Reading a nanobody interface through its side chains

The surface covered by this nanobody is made mostly of beta strands, with a few adjoining loop residues. It belongs to a bacterial protein containing a sugar fermentation stimulation protein C-terminal domain. All structures and outcomes here are computed, and none has been checked by experiment.

Target sequence: MRELLCRGKNCTLVENGIALFPDAVTARGLKHLVDFQQEIKGGHRAVMFYLIQRMDAEVFSPADMIDSAYSMELRKAVDNGLEILAYDVYLDLNKIYLNRKLPVRL

Starting nanobody: QVQLVESGGGSVQAGGSLRLSCAASGSTYSILAMGWFRQAPGKEREGVAALLVVDGTPYYANSVKGRFTVSLDNAKNTVYLQMNSLKPEDTALYYCAAVVLTPPIRPPQIEYNYWGQGTQVTVSA

Here is the predicted structure of the unmutated complex.
Amino acid sequence: MRELLCRGKNCTLVENGIALFPDAVTARGLKHLVDFQQEIKGGHRAVMFYLIQRMDAEVFSPADMIDSAYSMELRKAVDNGLEILAYDVYLDLNKIYLNRKLPVRL
Amino acid sequence: QVQLVESGGGSVQAGGSLRLSCAASGSTYSILAMGWFRQAPGKEREGVAALLVVDGTPYYANSVKGRFTVSLDNAKNTVYLQMNSLKPEDTALYYCAAVVLTPPIRPPQIEYNYWGQGTQVTVSA
Repeated sequence: MRELLCRGKNCTLVENGIALFPDAVTARGLKHLVDFQQEIKGGHRAVMFYLIQRMDAEVFSPADMIDSAYSMELRKAVDNGLEILAYDVYLDLNKIYLNRKLPVRL
Repeated sequence: QVQLVESGGGSVQAGGSLRLSCAASGSTYSILAMGWFRQAPGKEREGVAALLVVDGTPYYANSVKGRFTVSLDNAKNTVYLQMNSLKPEDTALYYCAAVVLTPPIRPPQIEYNYWGQGTQVTVSA
């Protein structure tokens, strides 16, 4: 049975209007990308959802200068079928409010 | 699928403390936020405390600020609610809830879509 697998990542780093993930080297994040690629190979759909908790970003990109291994693996994962969504958001006690969808620049 | 199991409820006298736990299992990597809600008899369910899983940023109802602390152990996928300086009006059934990402994403919001069974907190005068 084909399944849809989703994982969220919080993004609070913005430089020059660019939301960037991660803000530090992330072995866990890298493993998630590798695992998703195996699931896609198995016939599943996978989505990475970037929650941008800033309102001053115009675009989302992986943070090449902070974690080049993550950035390379993200690009590889997308080439292999990973879907990416990025939204700027705000939260209250009861809900996560999606403001707008941001373009993704790999 | 996500399952949420609360524990730690009980009876205490006013001024006392309790610590609630909520263990999440199943497809836990899809959890965006976890929170605590409560419902007293004859009242609507209300949010008490919540946090965004990825960075631990907490949110509190005004009625509990300074008394309650929400926290997360990512390794155990467990959220805690430390409740200090308890008052009789804190008496309620306390629910753990999670916002689990389930595409398609539907603006303008994503809501708590998984809920525990609840754990009773009773505070006597």

Numbering runs sequentially along each chain, with no antibody scheme. Target residues are marked as such, and all others are the binder's. Each round makes replacements in the reference, the best design so far, which is initially the starting nanobody.

In CDR1, S30 hydrogen-bonds to the backbone of target C6, while P103 in CDR3 rests on target L4 and C6. After S30P and P103K, does the model bind more or less avidly? Far less, it seems, and no reliable pose emerges. Proline cannot donate a hydrogen bond, and lysine brings charge to a nonpolar patch, so either could be responsible.

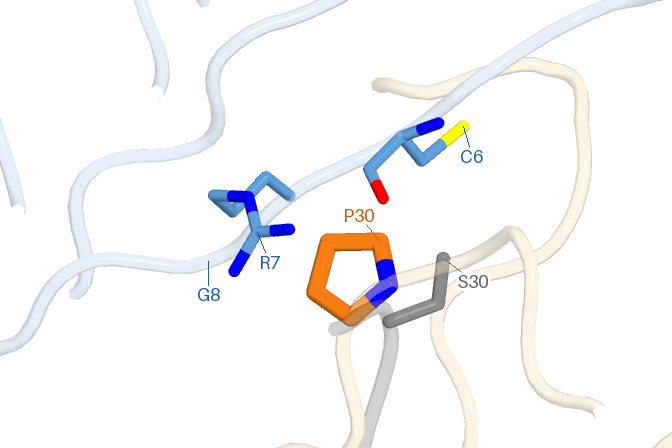
S30P overlaid on the earlier pose near target C6, R7 and G8, with the old side chain gray, the new one orange and target residues blue. Only one of the repeated predictions is pictured each time, with dashes for its possible hydrogen bonds; the text goes by what most predictions agree on, which may be fewer bonds.

Y29 in CDR1 lies against target R7, and Q109 in CDR3 against target K95 and Y97. What is the likely effect of Y29F with Q109S? A predicted gain in binding, and this becomes the reference. F29 spans target L5, C6 and R7, S109 keeps only target K95, and I105 reaches target Y87. The loops may settle better, though this round cannot divide the credit.

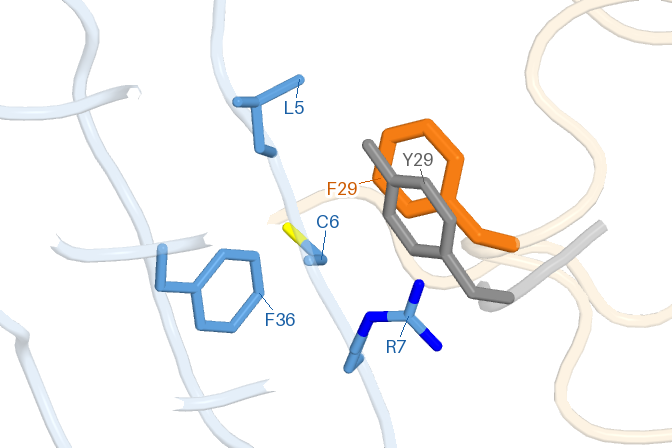
Y29F with target L5, C6, R7 and F36.

S30 bonds to the target C6 backbone, and Y59 in CDR2 covers target L91 and L93. Does predicted binding survive S30N and Y59P intact? No, it weakens. N30 bonds to the backbone of target L4 as well as C6, and P59 adds target D92, but D55 loses its hydrogen bond to target N10. Proline may distort CDR2, although the two effects cannot be separated.

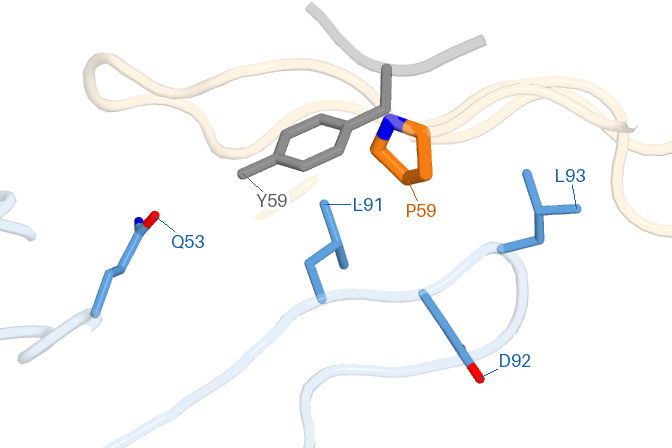
Y59P with target Q53, L91, D92 and L93.

L32 in CDR1 meets target L51 and I96, while P107 in CDR3 only grazes target L98. How is modelled binding affected by L32I and P107L? Negatively. I32 keeps the same partners and L107 lies on target Y87 and L98, so the contacts do not explain the loss.

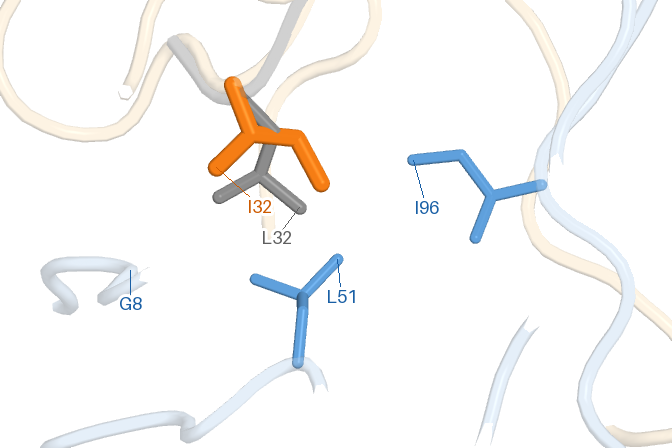
L32I with target G8, L51 and I96.

P108 in CDR3 shares a backbone hydrogen bond with target L98. After P108T, is the binder expected to hold more or less avidly? Much less, with no dependable pose. Threonine has the same backbone carbonyl, so what goes missing is probably the ring that holds the loop in shape.

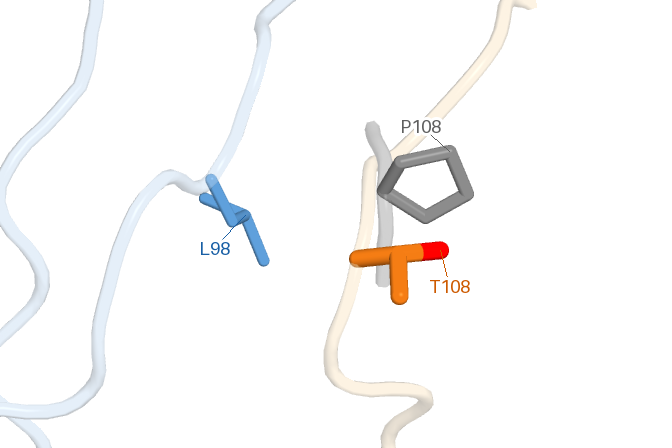
P108T overlaid on the earlier pose beside target L98.

D55 in CDR2 touches target N10 and hydrogen-bonds to it. What is D55Y likely to do? It lowers predicted binding. Y55 lies against target N10 and T12 without the hydrogen bond, and P103 and I105 lose target V47 and Y87, respectively. A short polar group seems to suit this spot better than a large ring.

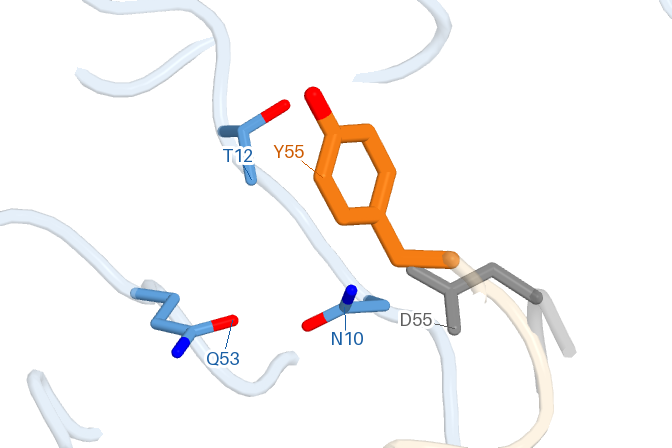
D55Y with target N10, T12 and Q53.

L52 in CDR2 sits against target L91. Does modelled binding come through L52K intact? No, it declines. K52 keeps that contact and hydrogen-bonds to target Q53, but F29 leaves target L5, C6 and R7 for target R28. Accommodating the long, charged side chain appears to shift the binder.

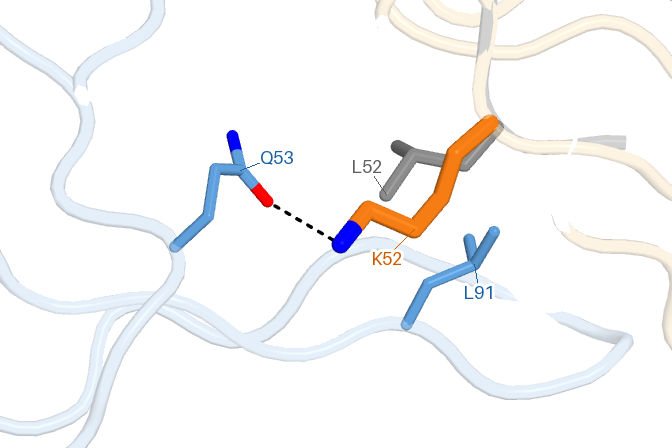
L52K with target Q53 and L91, the old binder overlaid on the new pose.

I110 in CDR3 nestles against target F49 and L98 and shares a backbone hydrogen bond with target I96. How does I110E affect predicted binding? Very negatively, and the model finds no convincing pose. Burying a carboxylate among these nonpolar groups would cost it its water with no countercharge in return.

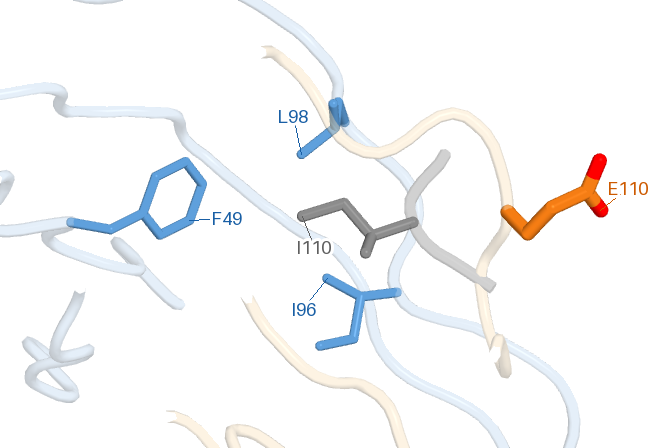
I110E overlaid on the earlier pose near target F49, I96 and L98.

In CDR3, L101 contacts target C6 and F49, and R106 just brushes target L98. With L101V and R106H, is modelled binding more or less avid? Far less. H106 finds target L85, but V101 keeps only target C6, and I105 also loses target F49, which L32 now touches. Poorer CDR3 packing on that ring is a plausible cause, though histidine may contribute.

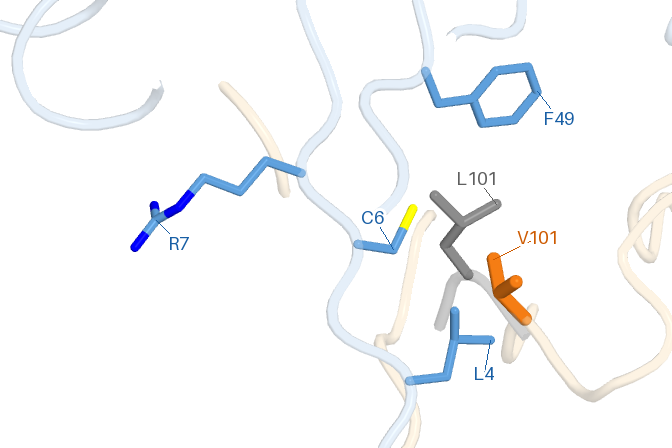
L101V with target L4, C6, R7 and F49.

P108 pairs its backbone with that of target L98. What is the likely effect of P108I? A large predicted loss, with no trustworthy pose. Polar threonine and nonpolar isoleucine fare alike, which again points to proline's control of the backbone.

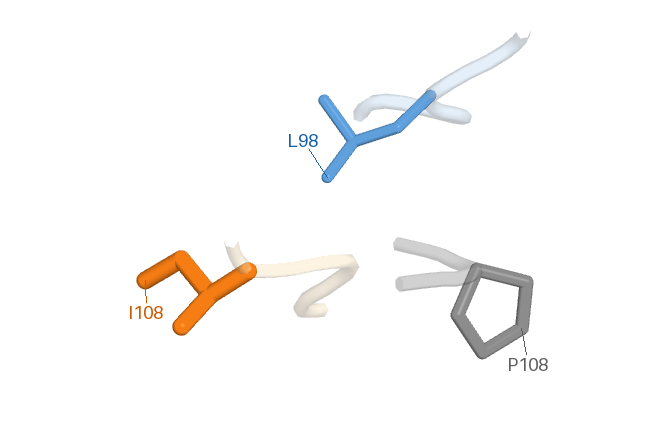
P108I overlaid on the earlier pose beside target L98.

P103 in the reference rests on target L4, C6 and V47. Is predicted binding intact after P103G? No, it weakens sharply. G103 makes only a glancing contact with target L4, and both A50 and Y59 lose target L93. Glycine removes a nonpolar surface and probably loosens the loop too.

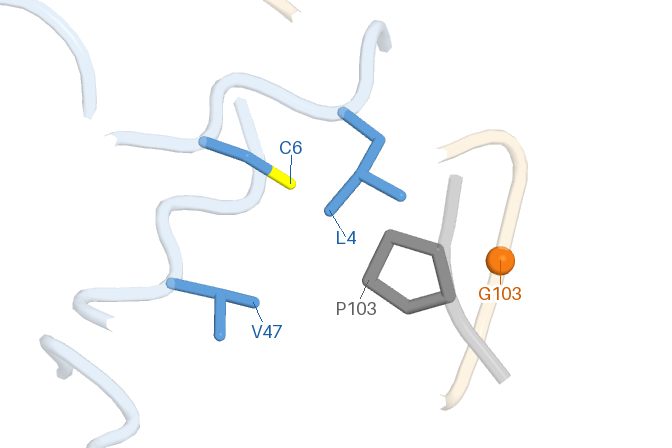
P103G with target L4, C6 and V47.

V99 in CDR3 only skims target I96 in the reference. How is computed binding affected by V99I? Positively, and the replacement joins the reference. I99 sits against target K95 and I96, suggesting that its extra carbon fills a small gap while keeping valine's branched shape.

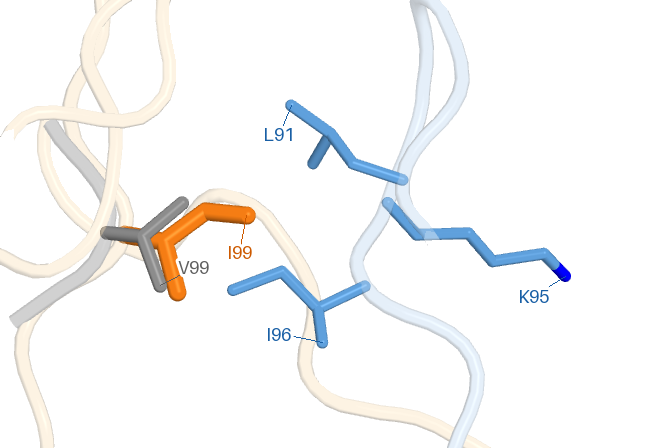
V99I with target L91, K95 and I96.

In this reference, L52 lightly touches target Q53 and L91. After L52K on this background, does the model bind more or less avidly? Far less, it seems. K52 again bonds to target Q53 and meets target L91, while F29 loses target L5 and C6 and S30 loses its hydrogen bond. Once more, a local gain appears to come at CDR1's expense.

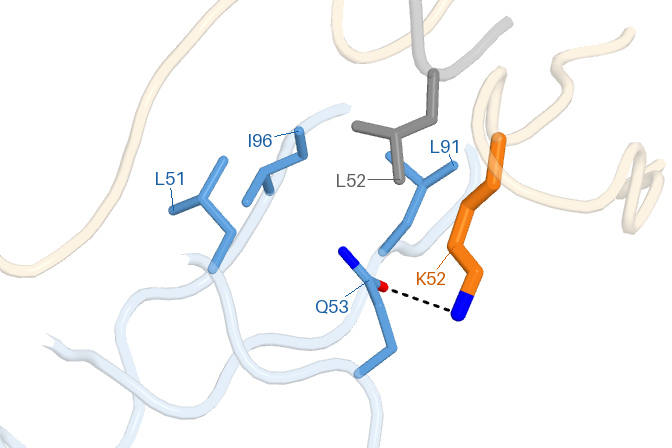
L52K with target L51, Q53, L91 and I96.

With L52 still lightly touching target Q53 and L91, what is the likely effect of L52W? A loss in predicted binding. W52 spreads across target L51, Q53, V89, Y90, L91 and I96, yet D55 loses its packing on target N10 and P103 leaves target V47. Like lysine, tryptophan may need more room than the pose allows.

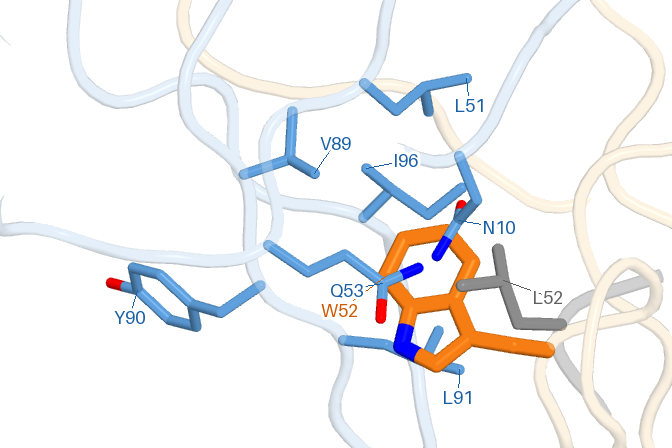
L52W with target N10, L51, Q53, V89, Y90, L91 and I96.

Y59 now leans on target L91. Does modelled binding survive Y59S intact? No, it drops. S59 scarcely reaches target L91 and L93, probably because a small polar side chain cannot cover leucines as an aromatic ring can.

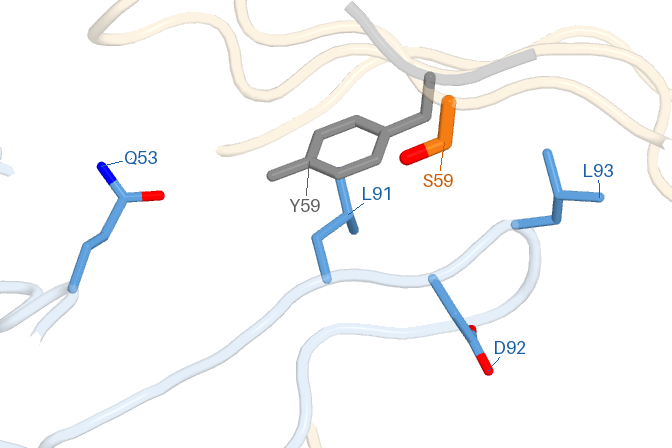
Y59S with target Q53, L91, D92 and L93.

L101 contacts target C6 and F49, and S109 contacts target K95. How do L101I and S109T affect predicted binding? Negatively. Both keep their partners and T109 adds target Y97, but E111 no longer packs against target K95. Each replacement introduces a branch next to the backbone, and either might crowd the loop.

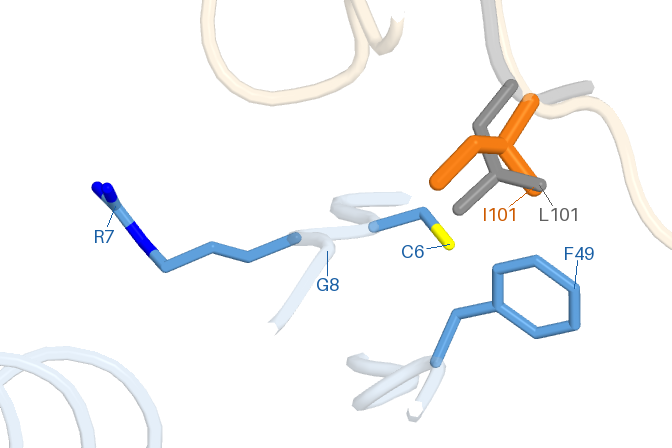
L101I with target C6, R7, G8 and F49.

A33 in CDR1 makes faint contact with target L91. After A33L, is the binder predicted to hold more or less avidly? More avidly, and this becomes the reference. L33 itself only brushes target D92, but Y112 gains a hydrogen bond to the backbone of target L93. The benefit may be indirect, with leucine supporting the neighbouring CDR3.

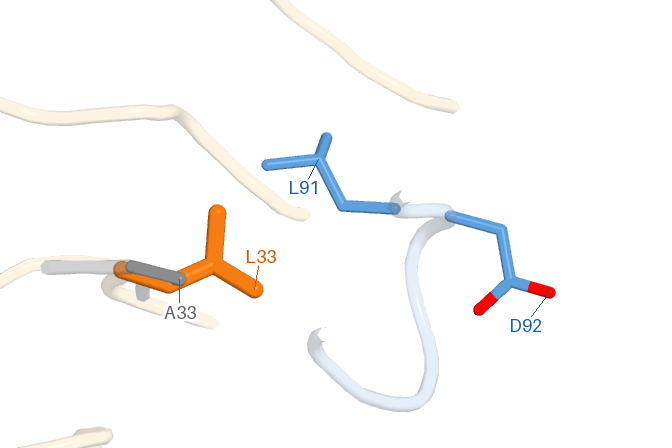
A33L with target L91 and D92.

F29 lies across target L5, C6 and R7. What is the likely effect of restoring tyrosine with F29Y? No real change in predicted binding, so the reference keeps F29. Y29 touches the same residues, and its hydroxyl seems to matter little. This hints that Q109S drove the earlier paired gain, although the background has since changed.

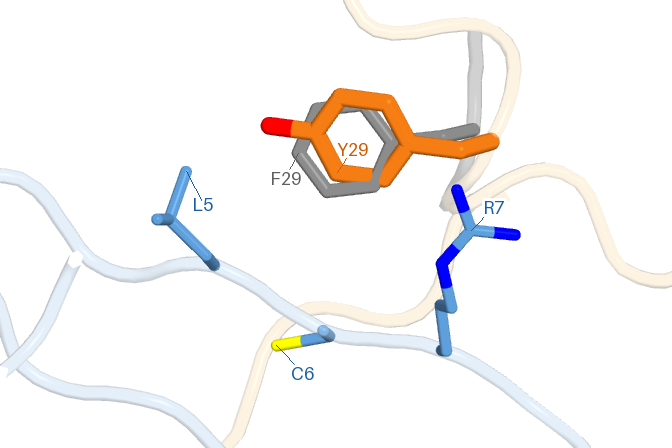
F29Y with target L5, C6 and R7.

The best design overall carries Y29F, A33L, V99I and Q109S. Its modelled interface is confident, and it is predicted to bind far better than the starting nanobody.

Final nanobody: QVQLVESGGGSVQAGGSLRLSCAASGSTFSILLMGWFRQAPGKEREGVAALLVVDGTPYYANSVKGRFTVSLDNAKNTVYLQMNSLKPEDTALYYCAAIVLTPPIRPPSIEYNYWGQGTQVTVSA

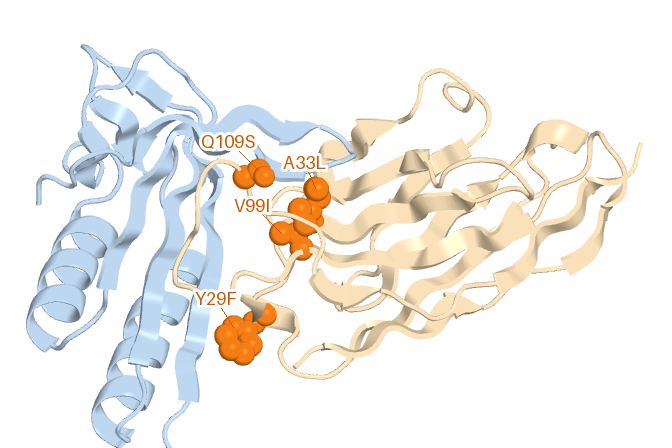
The final complex, with the target pale blue, the binder pale orange and side chains that differ from the start as orange spheres.

The predictions favor a well-shaped, largely nonpolar CDR3 against this target's strands. P108 and I110 pair their backbones with target L98 and I96, respectively, while L101, P103 and I105 cover the patch formed by target L4, C6, V47, F49 and Y87. Keep the prolines at 103 and 108, isoleucine at 110 and, less certainly, leucine at 101. Isoleucine suits 99, and a small serine appears to suit 109, near the salt bridge between E111 and target K95.

Around this core, the models favor phenylalanine or tyrosine at 29, leucine at 33 and 52, and tyrosine at 59 over the target's leucines. Short polar side chains at 30 and 55 supply hydrogen bonds to the target C6 backbone and target N10. They argue against charge on the nonpolar patch, long or bulky side chains at 52 and 55, and new local contacts that cost existing ones elsewhere.